# Tuning a nanobody against a PemK/MazF family toxin

The target is a type II toxin-antitoxin system PemK/MazF family toxin from Eubacteriales.

Target sequence: MQNELKVNQIKRGQIINVNFGECKGSVQSGVRPAVIIQNNTGNKFSPTTIVVPLTTKTKKKMPTHYKLQMDKYGFLLKDSVVLGEQIITISKNQIIDIVGEVDVIDEREIFRKVAKSIGITLPAV

Starting nanobody, numbered sequentially along the chain: QLQLVESGGGLVQPGGSLRLSCEASGFTVSDYVIAWYRQAPGKQRELVAFIRDSGSTYYADSVKGRFTISRDNAKNTVYLQMNSLRPEDTAIYYCAKFDSSEDYYYLNYWGKGTPVTVSS

Predicted complex (target, then binder):
Amino acid sequence: MQNELKVNQIKRGQIINVNFGECKGSVQSGVRPAVIIQNNTGNKFSPTTIVVPLTTKTKKKMPTHYKLQMDKYGFLLKDSVVLGEQIITISKNQIIDIVGEVDVIDEREIFRKVAKSIGITLPAV
Amino acid sequence: QLQLVESGGGLVQPGGSLRLSCEASGFTVSDYVIAWYRQAPGKQRELVAFIRDSGSTYYADSVKGRFTISRDNAKNTVYLQMNSLRPEDTAIYYCAKFDSSEDYYYLNYWGKGTPVTVSS
Repeated sequence: MQNELKVNQIKRGQIINVNFGECKGSVQSGVRPAVIIQNNTGNKFSPTTIVVPLTTKTKKKMPTHYKLQMDKYGFLLKDSVVLGEQIITISKNQIIDIVGEVDVIDEREIFRKVAKSIGITLPAV
Repeated sequence: QLQLVESGGGLVQPGGSLRLSCEASGFTVSDYVIAWYRQAPGKQRELVAFIRDSGSTYYADSVKGRFTISRDNAKNTVYLQMNSLRPEDTAIYYCAKFDSSEDYYYLNYWGKGTPVTVSS
């Protein structure tokens, strides 16, 4: 039985690899990266967290998408797009590992994209 | 069909060096991102380093300047040269393959691991 101490110390803005289970299309035996967007009180005390996934495909421009570049974040395997409209609650047991975190500026911009996807406009920082 | 076989682990004194090998079969290592992870007792697995298909590399802060990842395409093998080893580097080290051709990137294959113990 694995010790879960490190998973219980997850924080908003971290990038994690998550096993989302079966999904349409190209998902197989691997995991998909995601950004933690849940507040840190929830991250500390809940058995679940809330994430938005990353993709390496170039997508049509969407107001809910946010780019992260591997030149800035070396832990990224490739340049990636945060899909702020794909808000997913996961169990902490779905977390495979923690690979890095975004800085405070990118974290805030990701949150703005998430808010936009649910019809909330936040002031620019 | 696909295999990753780690080797080169062992017992070493602090300040010592080891070279880990990850020999692949069933695919060409230069077509994928290949990573080294480690897991110490009672801890979650953590990323140590990876080498991209392009040849560019990434290192976790805890190992920068001490570890070097490299690739020998003729031998279809990825190496982790570990210098200036510390007791904190004690872990089972795993080689891993990422699929880089999908709509997402994802980790889809692990080796069996090779244990490294750094102790006096």

Every structure and binding outcome here comes from computation, not from experiment.

## CDR3 and the CDR2 patch

Trial 1 makes the substitution N108M in the binder's CDR3, and predicted affinity is higher. The asparagine only grazes target S29, whereas methionine rests against target V31 and forms a backbone-to-backbone hydrogen bond with target Q28. A flexible, nonpolar side chain plausibly suits the valine. The pose also shifts: binder Y105 leaves target L77 for R32, and binder Y109 meets target V27. This design becomes the running best.

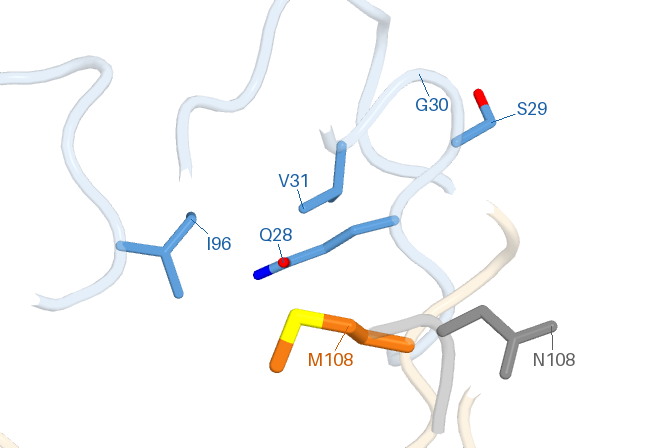
N108M near target Q28, S29 and V31, with the old side chain in gray, the new one in orange and target residues in blue. Only one of the repeated predictions is pictured each time, with dashes for its possible hydrogen bonds; the description keeps to bonds found in a majority of the models.

Trial 2, R52S in CDR2, is far inferior by the score. The arginine lies against target M70 and hydrogen bonds to the target backbone at G74, L76 and L77. Serine is probably too short to reach that loop, although the variant has no reliable pose to inspect.

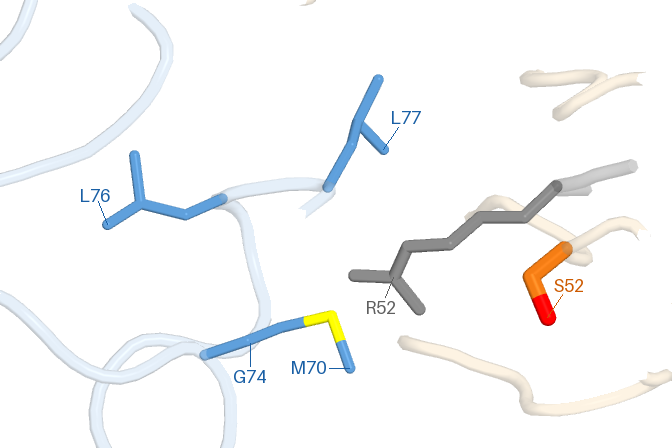
R52S beside target M70, G74, L76 and L77.

With F50V, also in CDR2, trial 3 has lower predicted affinity. The phenylalanine ring covers target F75 and L77, while valine keeps no consistent contact. Binder L47 picks up target F75, but apparently cannot replace a large ring on this hydrophobic patch.

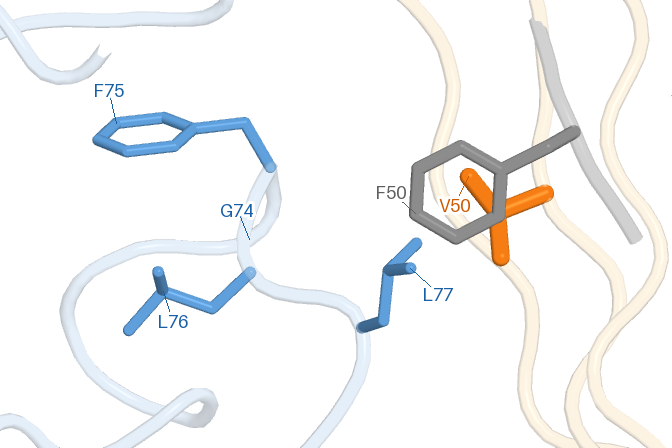
F50V beside the target loop from G74 to L77.

Trial 4 returns to CDR3 with M108F, which is inferior by the score. Phenylalanine still touches target V31, but the backbone bond to target Q28 is gone. A rigid ring may keep the two backbones from settling together as they do with methionine.

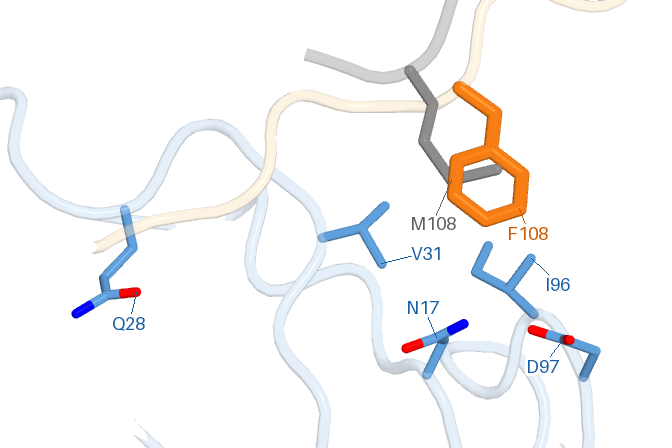
M108F among target Q28, V31, I96 and D97.

Trial 5 tries R52H in CDR2, and predicted affinity is much lower. No dependable pose emerges. Histidine can donate a hydrogen bond, but like serine it lacks arginine's reach and its fan of donors, which likely matter for engaging the target backbone at G74, L76 and L77.

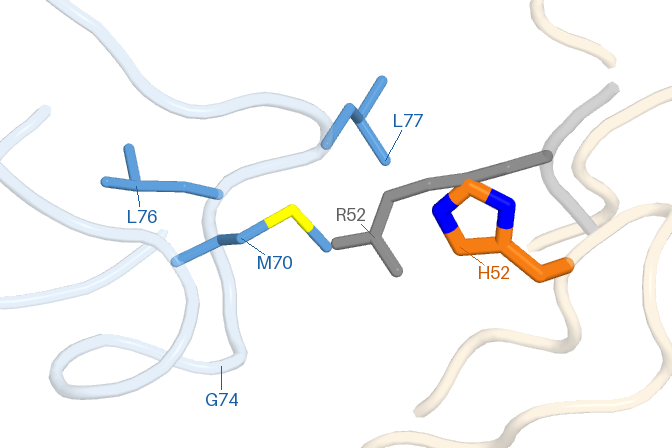
R52H beside target M70, G74, L76 and L77.

## The CDR3 tip and the aromatic contacts

Trial 6 combines D103N+Y105I+Y106S in CDR3 and is far inferior by the score. In the running best, D103 hydrogen bonds to target T55 and lies against K57, Y105 both bonds to and leans on target R32, and Y106 skims target Q28 and V31. The variant cannot be placed with confidence. Losing a negative charge and two rings near basic target residues could be costly, but the three effects cannot be separated.

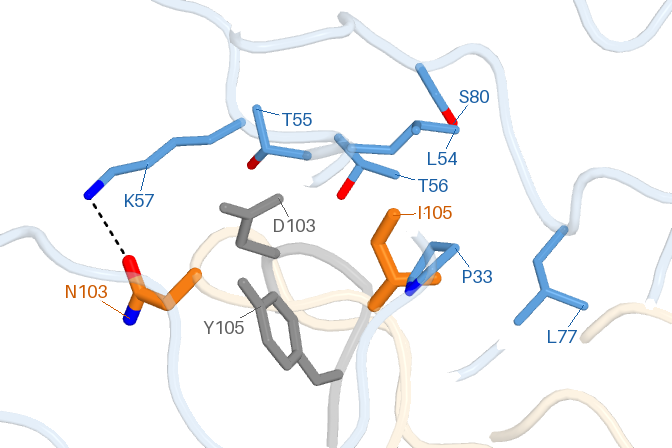
D103N and Y105I near target P33, T55, T56 and K57.

In trial 7, Y58N in CDR2 lowers predicted affinity. Tyrosine lies across target G74 and F75. Asparagine stays on G74 and adds a hydrogen bond to its backbone, but gives up F75, while binder V33 loses target L77. The new bond seems a poor trade for that nonpolar contact.

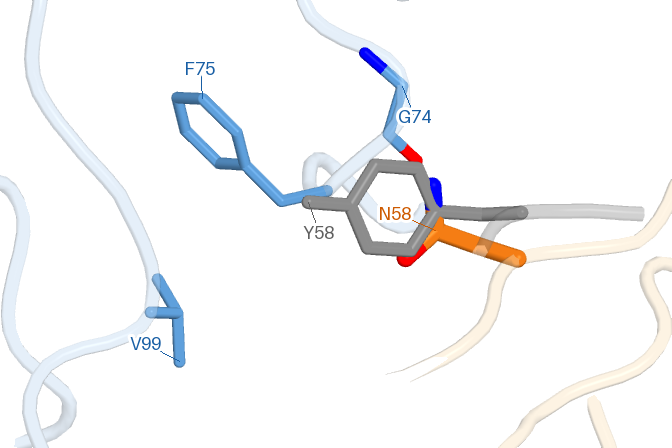
Y58N with target G74, F75 and V99.

Trial 8, Y105N+L107F+M108A in CDR3, is inferior by the score. Beforehand, Y105 engages target R32, L107 touches target V27 and S29, and M108 holds target Q28 and V31. The new pose is too uncertain to show which contacts survive, and no single substitution can be blamed.

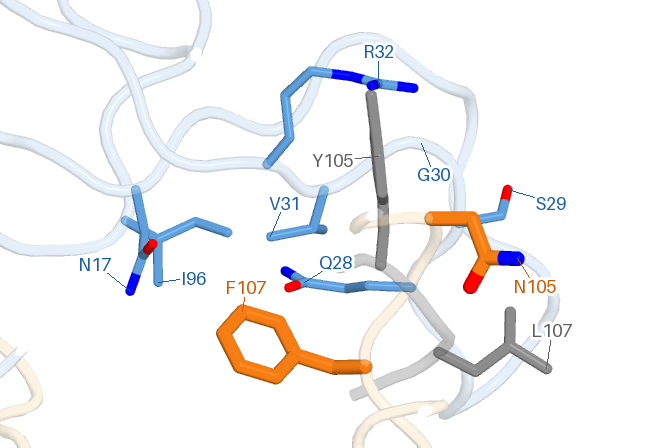
Y105N and L107F along target Q28 through R32.

Trial 9 places F98L near the start of CDR3, and predicted affinity is lower. Both side chains touch target L77, and the backbone of binder D103 even gains a hydrogen bond to target R32. The contacts do not explain this result.

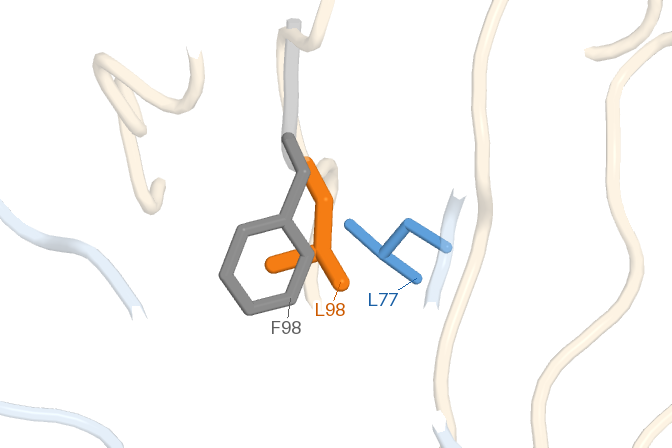
F98L next to target L77.

For trial 10, the CDR3 set S101G+Y105D+M108A proves inferior by the score. Position 101 loses its backbone bond to target K57 and only brushes K78. Position 105 exchanges target R32 for a hydrogen bond to Q28, and A108 makes no lasting contact. Elsewhere, binder Y109 leaves target V27, while the backbone of binder E102 gains a bond to target T56. Reduced nonpolar contact may outweigh the new bonds.

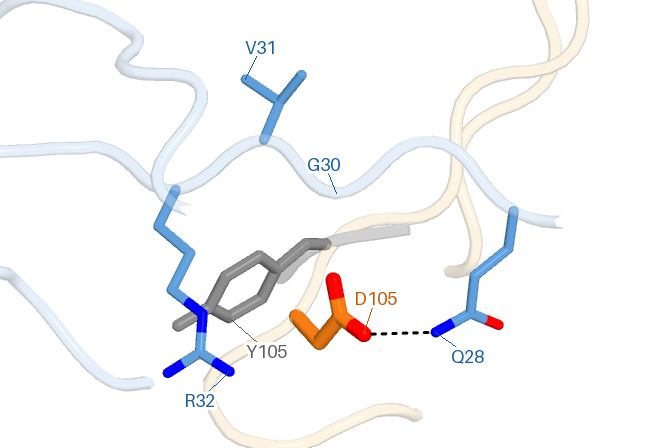
Y105D with target Q28, G30, V31 and R32.

Trial 11 spans CDR2 and CDR3 with Y58F+F98V+M108T, and predicted affinity is far lower. The replaced residues meet the target at G74 and F75, at L77, and at Q28 and V31, respectively. Trimming all three at once may remove too much support, but there is no trustworthy pose to confirm it.

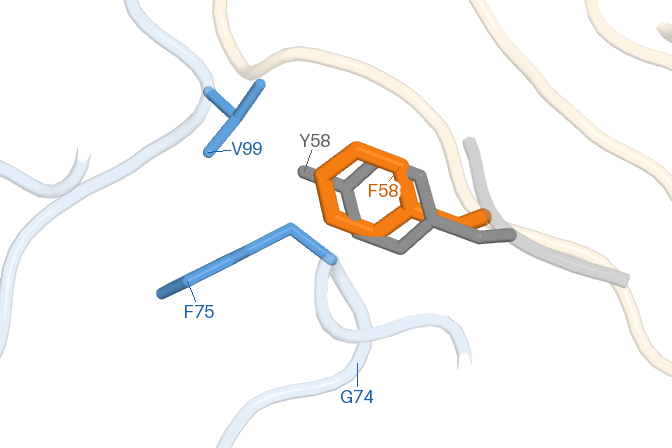
Y58F with target G74, F75 and V99.

## Along CDR3, from its base to its tip

Trial 12 introduces M108H, which is inferior by the score. Histidine keeps neither the backbone bond to target Q28 nor the contact with V31. The pose moves, and binder Y109 comes off target V27. Asparagine, phenylalanine and histidine all lack that backbone bond, suggesting that methionine's pliable, nonpolar chain helps position the main chain.

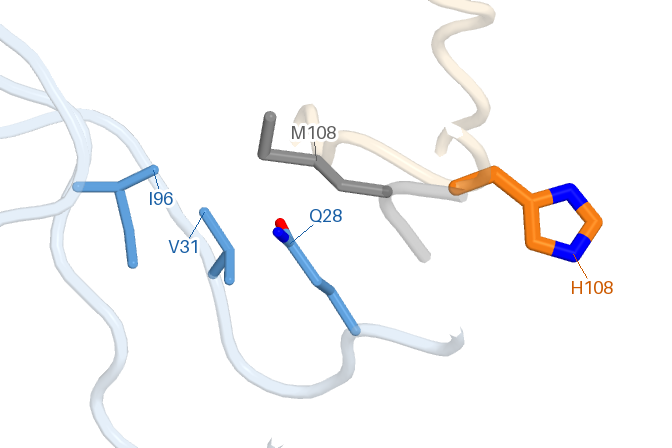
M108H near target Q28, V31 and I96.

With R52V+D103L+M108E, across CDR2 and CDR3, trial 13 has much lower predicted affinity. These substitutions remove the side chains that bond to the target's G74 to L77 loop and to its T55, and put a charge where methionine meets target V31. No credible pose results. The other replacements of binder R52 make that position a suspect, though this trial does not isolate it.

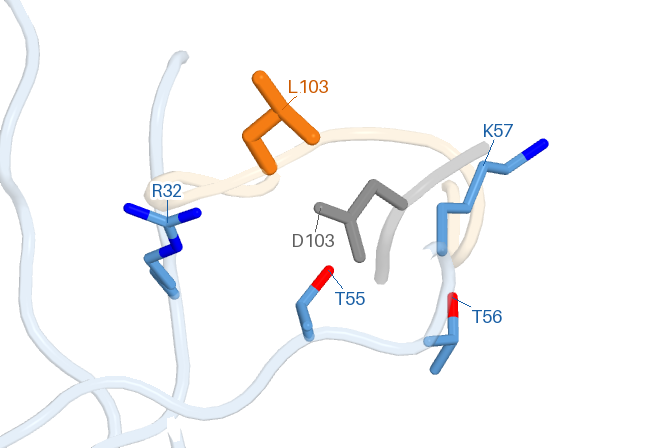
D103L, laid onto the earlier design's pose, near target R32, T55, T56 and K57.

Trial 14, F98D, is far inferior by the score. Phenylalanine offers target L77 a nonpolar partner, and burying a carboxylate there would probably carry a steep cost in lost contact with water. That remains an inference, since the variant's placement is uncertain.

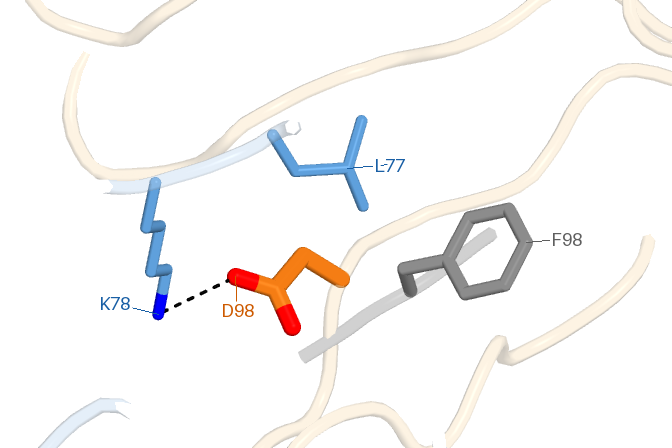
F98D next to target L77 and K78.

Trial 15 makes F98I in the running best, which still carries only N108M, and predicted affinity is higher. Isoleucine keeps the contact with target L77. In the binder's framework, Q44 now touches target I95 and bonds to the backbones of I95 and I96, while binder R52 loses its bond to target G74. Since leucine also reaches L77 yet fares worse, isoleucine's particular shape may help seat the nanobody. F98I is carried forward.

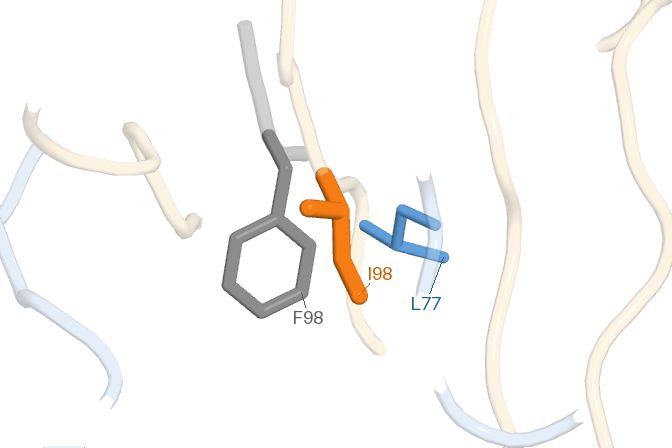
F98I next to target L77.

Trial 16 adds Y104M+Y105N+L107R in CDR3, and the result is superior by the score. In the running best, Y104 rests on target T55, whereas M104 lies against target R32. Y105 leans on target G30 and R32, whereas N105 hydrogen bonds to the G30 backbone. L107 only skims target Q28 to G30, whereas R107 settles against target V27.

Binder D103 also gains contact with target T55 and a bond to the T56 backbone, binder Q44 reaches target Q9, and binder Y106 leaves target L77. Replacing two bulky rings may let the loop follow the target more closely, but the credit belongs to the set, and all three are kept.

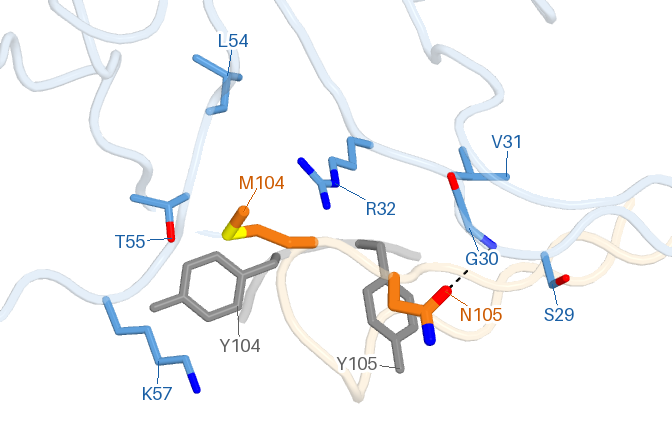
Y104M and Y105N near target G30, R32, T55 and K57.

## The interface as a whole

The overall best design is the one from trial 16, carrying F98I+Y104M+Y105N+L107R+N108M. It is far superior to the start by the score, and its interface is predicted with confidence.

Final sequence: QLQLVESGGGLVQPGGSLRLSCEASGFTVSDYVIAWYRQAPGKQRELVAFIRDSGSTYYADSVKGRFTISRDNAKNTVYLQMNSLRPEDTAIYYCAKIDSSEDMNYRMYWGKGTPVTVSS

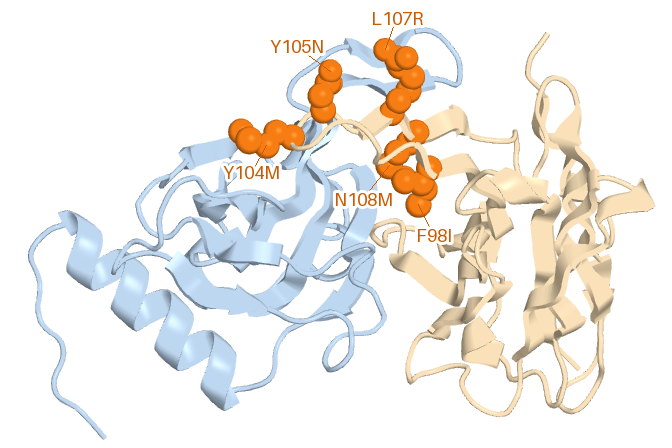
The final complex, with the target in pale blue, the binder in pale orange and side chains that differ from the start as orange spheres.

Against the target's G74 to L77 loop, the predictions favor a binder with aromatic rings at 50 and 58 and a long arginine at 52 to bond with the backbone. Binder position 98 does best with isoleucine among the residues tried. Shape appears to matter as well as hydrophobicity there, although I98 is not among the final model's direct contacts.

Along the target's S26 to R32 stretch, the predictions favor backbone pairing, supplied by binder Y106, M108 and W110, with flexible, nonpolar methionine against target V31. Binder M104, N105 and R107 are favored as a group. Binder D103 offers a small polar partner to target T55 and T56, and framework residues Y37, Q44, R45 and L47 line the target's I95 to V99 segment, though none of these is tested alone.

The predictions disfavor shorter side chains at binder position 52, loss of the rings at 50 or 58, aspartate or leucine at 98, and rings at 108. An added hydrogen bond is not enough to raise predicted affinity, especially when nonpolar contact is lost along the way.